Substitutions in an antibody against a helix-turn-helix domain

The antibody Fv studied here covers one face of a helix-turn-helix DNA binding domain protein from an unclassified Caudoviricetes virus. At the center of that face is the end of a helix, where two arginines lie beside a small nonpolar patch that continues into a loop.

Target sequence: MSTSHMDMSGQILAALRRKAEAMTVGEVVDAVHRASGIRWHRSSVERALRRMVAGGMVDAVRQEAGSPRFEVTQ

Starting antibody: VH: QVQLQQSGAELVKPGASVKLSCTPSGFDITKSLMQWVKQRPEQGLEWIGRILPQKGVTKYDPKFQGKATITADTSSNTAYLQLSSLTSEDTAVYYCASLELSDYSDDFKIYWGQGTTVTVSS VL: DIEMTQSPSSLGVSVGEKVTMSCKSSQNLNVFDDSDYLLAWYQQKPGQSPKLLIYWSSTRDSGVPDRFTGTGSGTDFTLTISSVKAEDLAVYYCQQFLATPLTFGAGTKLELK

Every structure and outcome below comes from computation, and nothing has been measured at the bench. Numbering is sequential along each chain and follows no antibody scheme. Antibody residues are labeled heavy-chain or light-chain, and each round is compared with the baseline, the best design so far.

1. Heavy-chain D106E and light-chain F97I together rank lower than the starting design, which remains the baseline. Heavy-chain Asp106 forms salt bridges with target Arg50 and Arg51, whereas glutamate, equally charged but one carbon longer, finds no lasting partner. Light-chain Ile97 still rests on target Ala54. The lost salt bridges are a plausible cause, although the two substitutions are not tested separately.

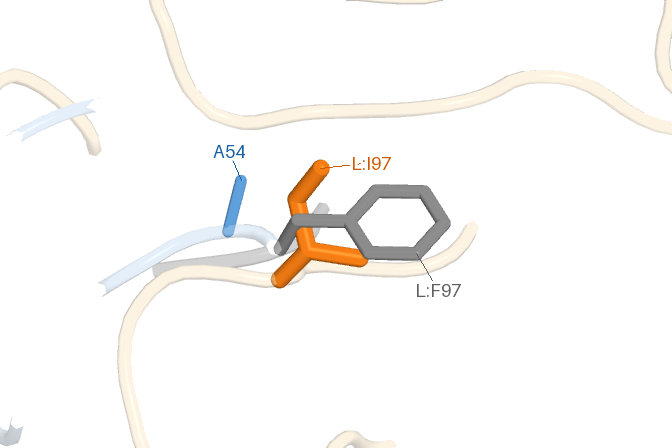
Light-chain F97I beside target Ala54, with the old side chain in gray, the new one in orange and the target in blue. In every panel, a dashed line is a polar contact in that particular model; the description keeps to bonds found in a majority of the models.

2. Light-chain F32D with light-chain L98F is strongly disfavored by the calculation and is dropped. In the baseline, light-chain Phe32 lies against target Val25, Glu46 and Phe70, while light-chain Leu98 only grazes target Val53. The variant cannot be placed reliably, so its contacts are unknown. An aspartate would probably suit neither the nonpolar neighbors nor the glutamate, but the other substitution may contribute.

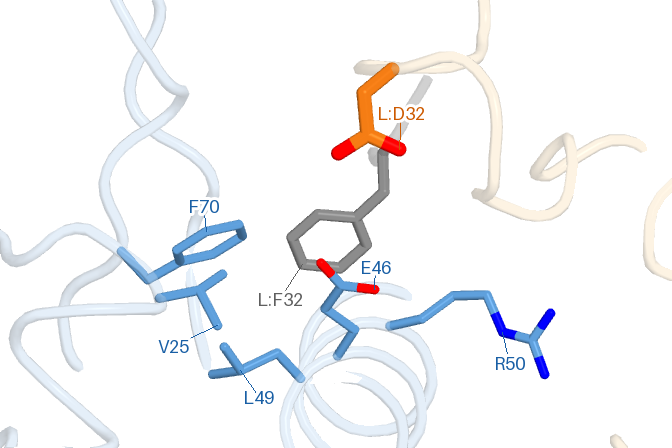
Light-chain F32D, overlaid on the baseline pose, with target Val25, Glu46 and Phe70.

3. Light-chain F97H is expected to reduce affinity, so the baseline stands. Both rings contact target Ala54, and the variant even adds a backbone hydrogen bond between light-chain Asn28 and target Arg62. The contacts therefore do not explain the decline. Possibly the smaller, more polar histidine covers the alanine's methyl group less well.

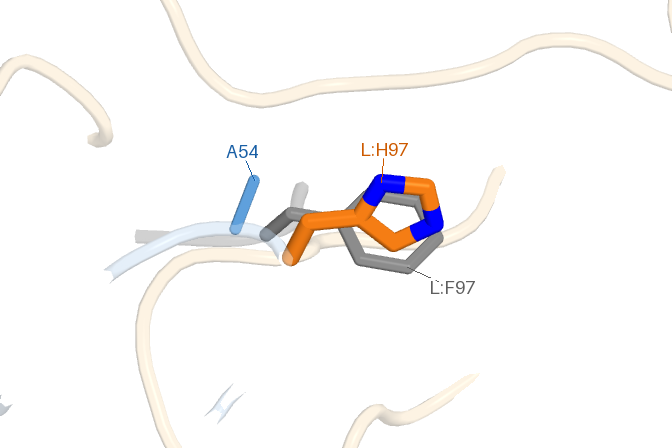
Light-chain F97H next to target Ala54.

4. Heavy-chain L99S leaves the ranking essentially unchanged and is not adopted. The leucine only brushes target Ala54 and Gly55, and the serine makes no consistent contact. A side chain so loosely engaged apparently has little to lose.

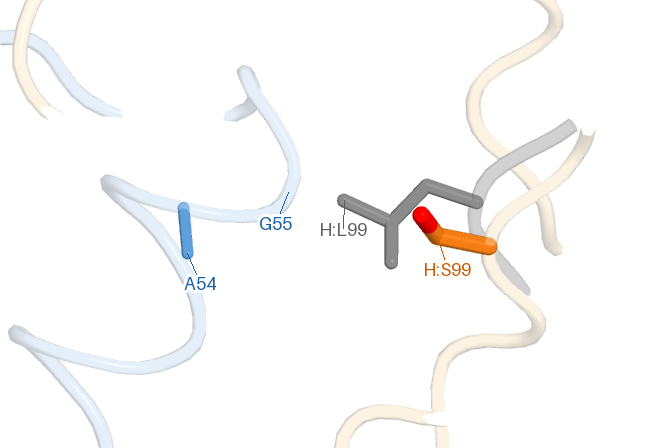
Heavy-chain L99S near target Ala54 and Gly55.

5. With light-chain F32S, predicted affinity is lower, and the phenylalanine stays. Serine touches target Glu46 and hydrogen-bonds to it, but gives up target Val25 and Phe70. Heavy-chain contacts with target Met57, Arg51 and Ser9 also disappear, although light-chain Val31 picks up target Arg50. A new hydrogen bond seems a poor trade for the ring's broad packing.

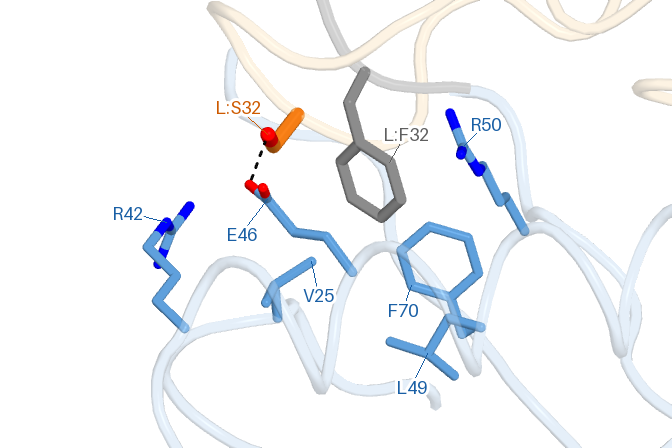
Light-chain F32S among target Val25, Glu46, Arg50 and Phe70.

6. Heavy-chain F108N ranks far lower and is discarded. The phenylalanine sits against target Ala54, and with asparagine the calculation finds no convincing arrangement of the complex. That modest contact hardly accounts for so large an effect. A bulky nonpolar residue may also be needed here to support the heavy-chain CDR3 loop.

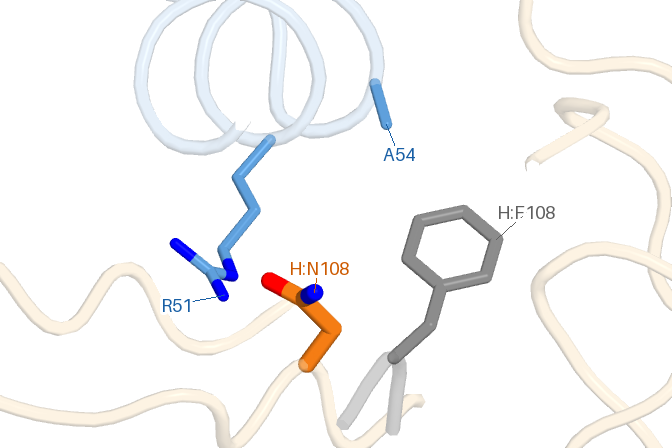
Heavy-chain F108N with target Arg51 and Ala54.

7. Pairing heavy-chain L101H with light-chain F32H is expected to reduce affinity sharply, leaving the baseline in place. Heavy-chain Leu101 ordinarily meets target Met57, and light-chain Phe32 meets target Val25, Glu46 and Phe70. The variant has no dependable pose. Making both sites more polar may be the cause, but the share of each is unknown.

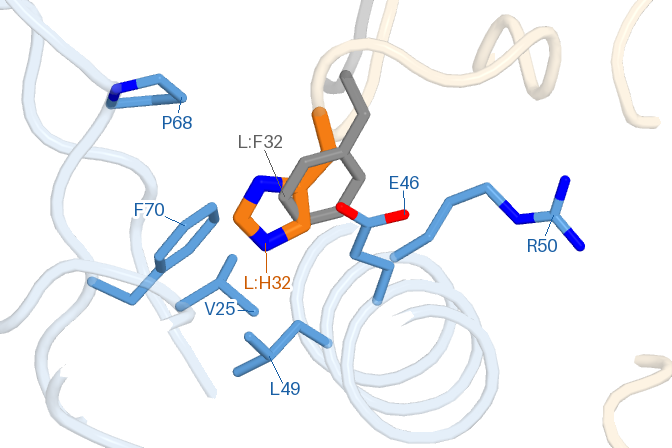
Light-chain F32H, superimposed on the baseline pose, with target Val25, Glu46 and Phe70.

8. The calculation disfavors heavy-chain L52N, and the leucine is retained. It leans on target Gly56 and Met57, in the loop after the helix, while asparagine holds no stable contact. The hydrogen bond from heavy-chain Asp103 to target Ser9 is lost too. This stretch of the target appears to prefer a nonpolar partner to an amide.

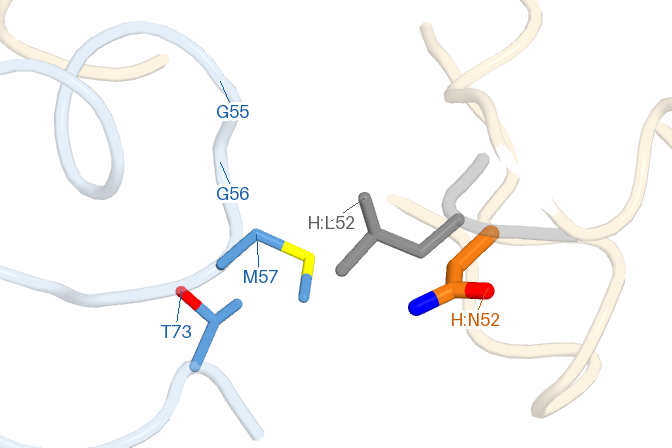
Heavy-chain L52N beside target Gly55, Gly56 and Met57.

9. Light-chain W56Q ranks lower and is set aside. Tryptophan spans target Arg50, Arg51 and Ala54, none of which glutamine engages steadily. A broad aromatic ring can lie along arginine side chains while covering a neighboring alanine, and losing that cover probably explains the result.

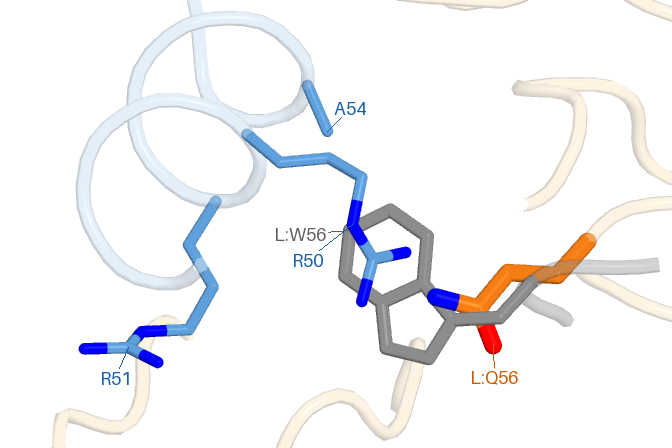
Light-chain W56Q with target Arg50, Arg51 and Ala54.

10. Heavy-chain K59R is favored by the calculation and becomes the baseline. The lysine merely skims target Thr73. Arginine forms a salt bridge with target Asp59 and a hydrogen bond to the backbone of target Gln74, although heavy-chain Asp103 loses its hydrogen bond to target Ser9. Since the charge is unchanged, the gain likely comes from arginine's reach and its wider spread of hydrogen-bond donors.

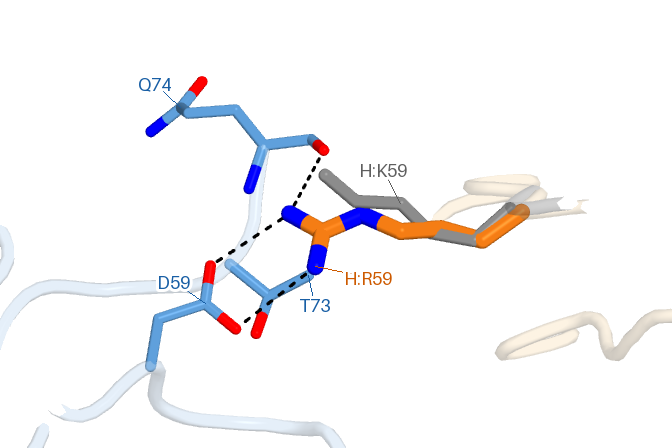
Heavy-chain K59R with target Asp59, Thr73 and Gln74.

11. Predicted affinity is higher with heavy-chain L101V, which is carried forward. In the current baseline's model, the leucine lies against target Arg51 and Gly55, and valine keeps only the arginine contact. The contacts give no clear reason for the gain, though a compact, branched side chain may fit the antibody loop better.

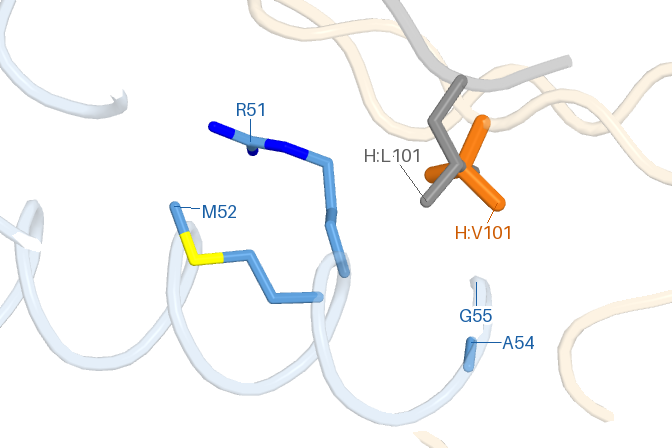
Heavy-chain L101V near target Arg51 and Gly55.

12. Heavy-chain S102N plus light-chain L38F ranks higher, and both join the baseline. Heavy-chain Asn102 preserves the serine's backbone hydrogen bond to target Arg51. Light-chain Phe38 keeps the leucine's contacts with target Val53 and Ala54 and extends to target Arg50. Nearby packing shifts: for example, light-chain Phe32 trades target Pro68 for Arg50, and light-chain Val31 trades target Val53 for Pro68. Fuller coverage of the helix could explain the gain, but neither substitution can be credited alone.

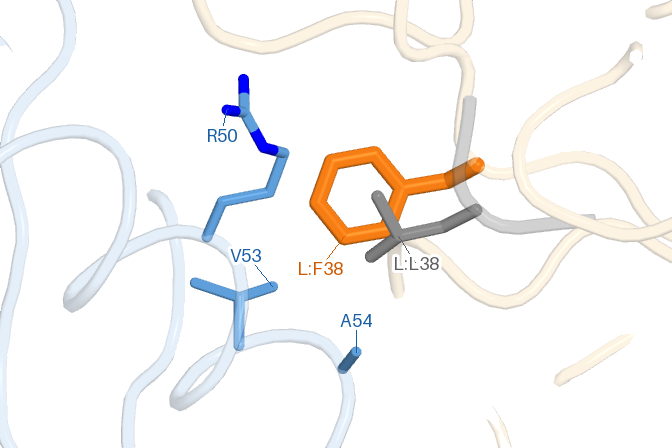
Light-chain L38F beside target Arg50, Val53 and Ala54.

13. Heavy-chain V57S combined with light-chain V31M is disfavored by the calculation, so both valines remain. The heavy-chain serine replaces packing against target Gln74 with a hydrogen bond to its backbone. The light-chain methionine keeps target Phe70 but exchanges target Ala60 and Pro68 for Arg50 and Val53. Meanwhile, light-chain Asp34 loses a salt bridge to target Arg50, perhaps through crowding. Heavy-chain Lys55 escapes the like charge of target Arg17 and bonds to the backbone of target Thr73, apparently without making up the difference.

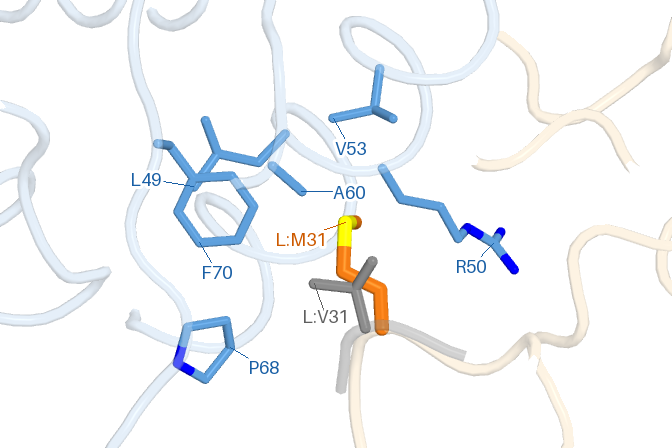
Light-chain V31M among target Arg50, Val53, Ala60, Pro68 and Phe70.

14. Light-chain D36K ranks about level with the baseline and is not kept. The aspartate's salt bridge to target Arg50 disappears, yet lysine still lies alongside that arginine, and heavy-chain Lys55 gains contact with target Met57. Tolerance of a charge reversal suggests that this particular salt bridge contributes little, or that its loss is offset.

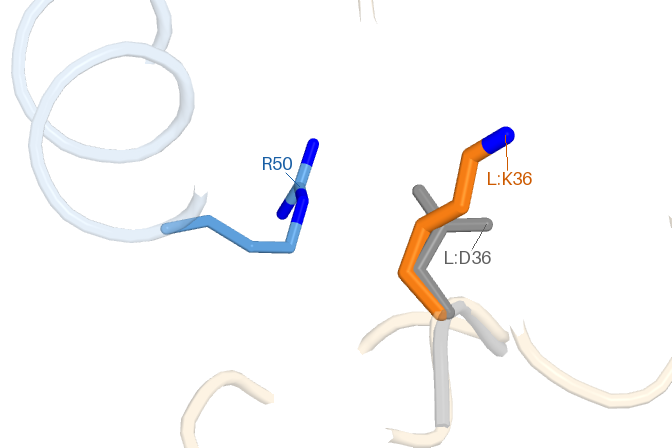
Light-chain D36K next to target Arg50.

15. Heavy-chain R59K with light-chain L98E is expected to reduce affinity, and neither is adopted. Light-chain Glu98 forms a salt bridge with target Arg62, which the leucine scarcely reaches, but heavy-chain Lys59 loses the bridge to target Asp59. Round 10 isolates the advantage of arginine over lysine here, so the reversal is the likelier cause.

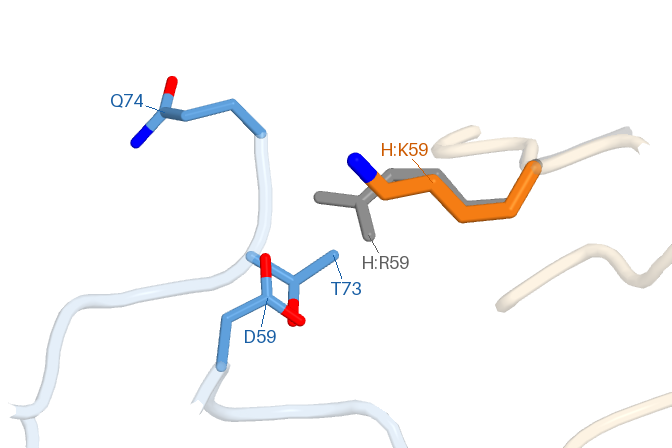
Heavy-chain R59K with target Asp59, Thr73 and Gln74.

16. The calculation favors heavy-chain D103L together with heavy-chain F108M, and both are kept. Heavy-chain Asp103 sits near target Asp7, a like charge. Leucine removes that pairing, keeps the backbone hydrogen bond to target Arg51, and nestles against target Ser9, Arg51, Met52 and Met57. Heavy-chain Met108 lacks the phenylalanine's steady contact with target Ala54. Elsewhere, heavy-chain Arg59 gains contacts with target Thr73 and Gln74, and light-chain Phe32 reaches target Leu49. The leucine offers the more visible explanation, but its effect is not isolated.

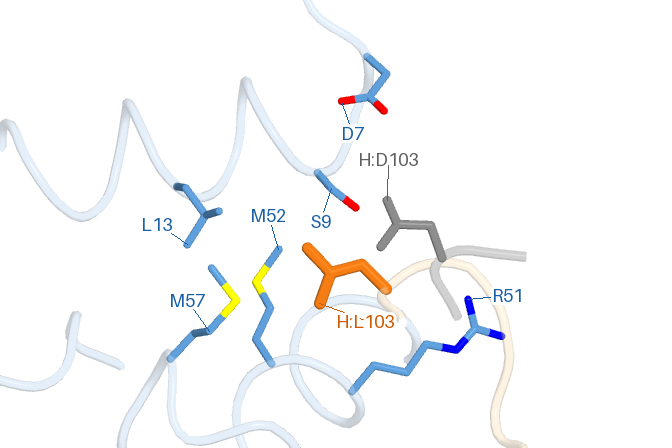
Heavy-chain D103L among target Asp7, Ser9, Arg51, Met52 and Met57.

The best design overall carries heavy-chain K59R, L101V, S102N, D103L and F108M, along with light-chain L38F. It ranks far higher than the starting antibody, and its interface is predicted with confidence.

Final antibody: VH: QVQLQQSGAELVKPGASVKLSCTPSGFDITKSLMQWVKQRPEQGLEWIGRILPQKGVTRYDPKFQGKATITADTSSNTAYLQLSSLTSEDTAVYYCASLEVNLYSDDMKIYWGQGTTVTVSS VL: DIEMTQSPSSLGVSVGEKVTMSCKSSQNLNVFDDSDYFLAWYQQKPGQSPKLLIYWSSTRDSGVPDRFTGTGSGTDFTLTISSVKAEDLAVYYCQQFLATPLTFGAGTKLELK

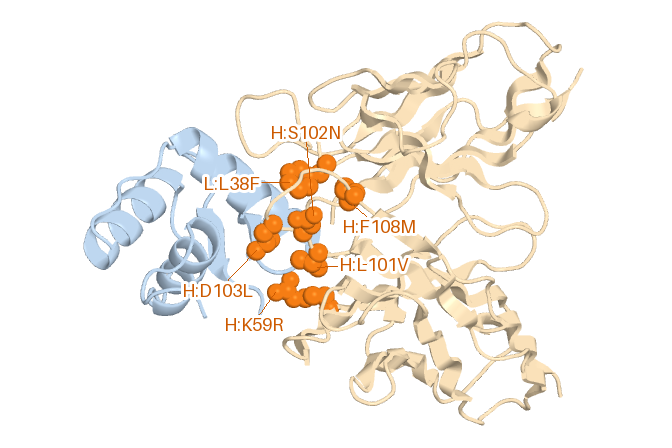
The whole final complex, with the target in pale blue, the antibody in pale orange and the side chains that differ from the start as orange spheres.

Against this target, the predictions favor aromatic cover over the central helix and its surroundings. Light-chain Phe32 lies against target Val25, Glu46, Leu49, Arg50 and Phe70, while light-chain Phe38, Trp56 and Phe97 gather around target Ala54. On the adjoining surface they favor aliphatic side chains: heavy-chain Leu52 on target Met57, heavy-chain Val101 now on target Gly55, and heavy-chain Leu103 on target Met52 and Met57. Support for light-chain Phe38 and heavy-chain Leu103 comes only from paired substitutions. Heavy-chain position 108 appears to need nonpolar bulk, from phenylalanine or methionine, even without direct contact.

Among charged residues, the predictions favor heavy-chain Arg59 opposite target Asp59 and, less certainly, heavy-chain Asp106 beside target Arg51, while the charge at light-chain position 36 matters little. They argue against treating residues of the same charge as interchangeable, and above all against replacing well-packed aromatic or aliphatic side chains with polar ones, even when a new hydrogen bond appears.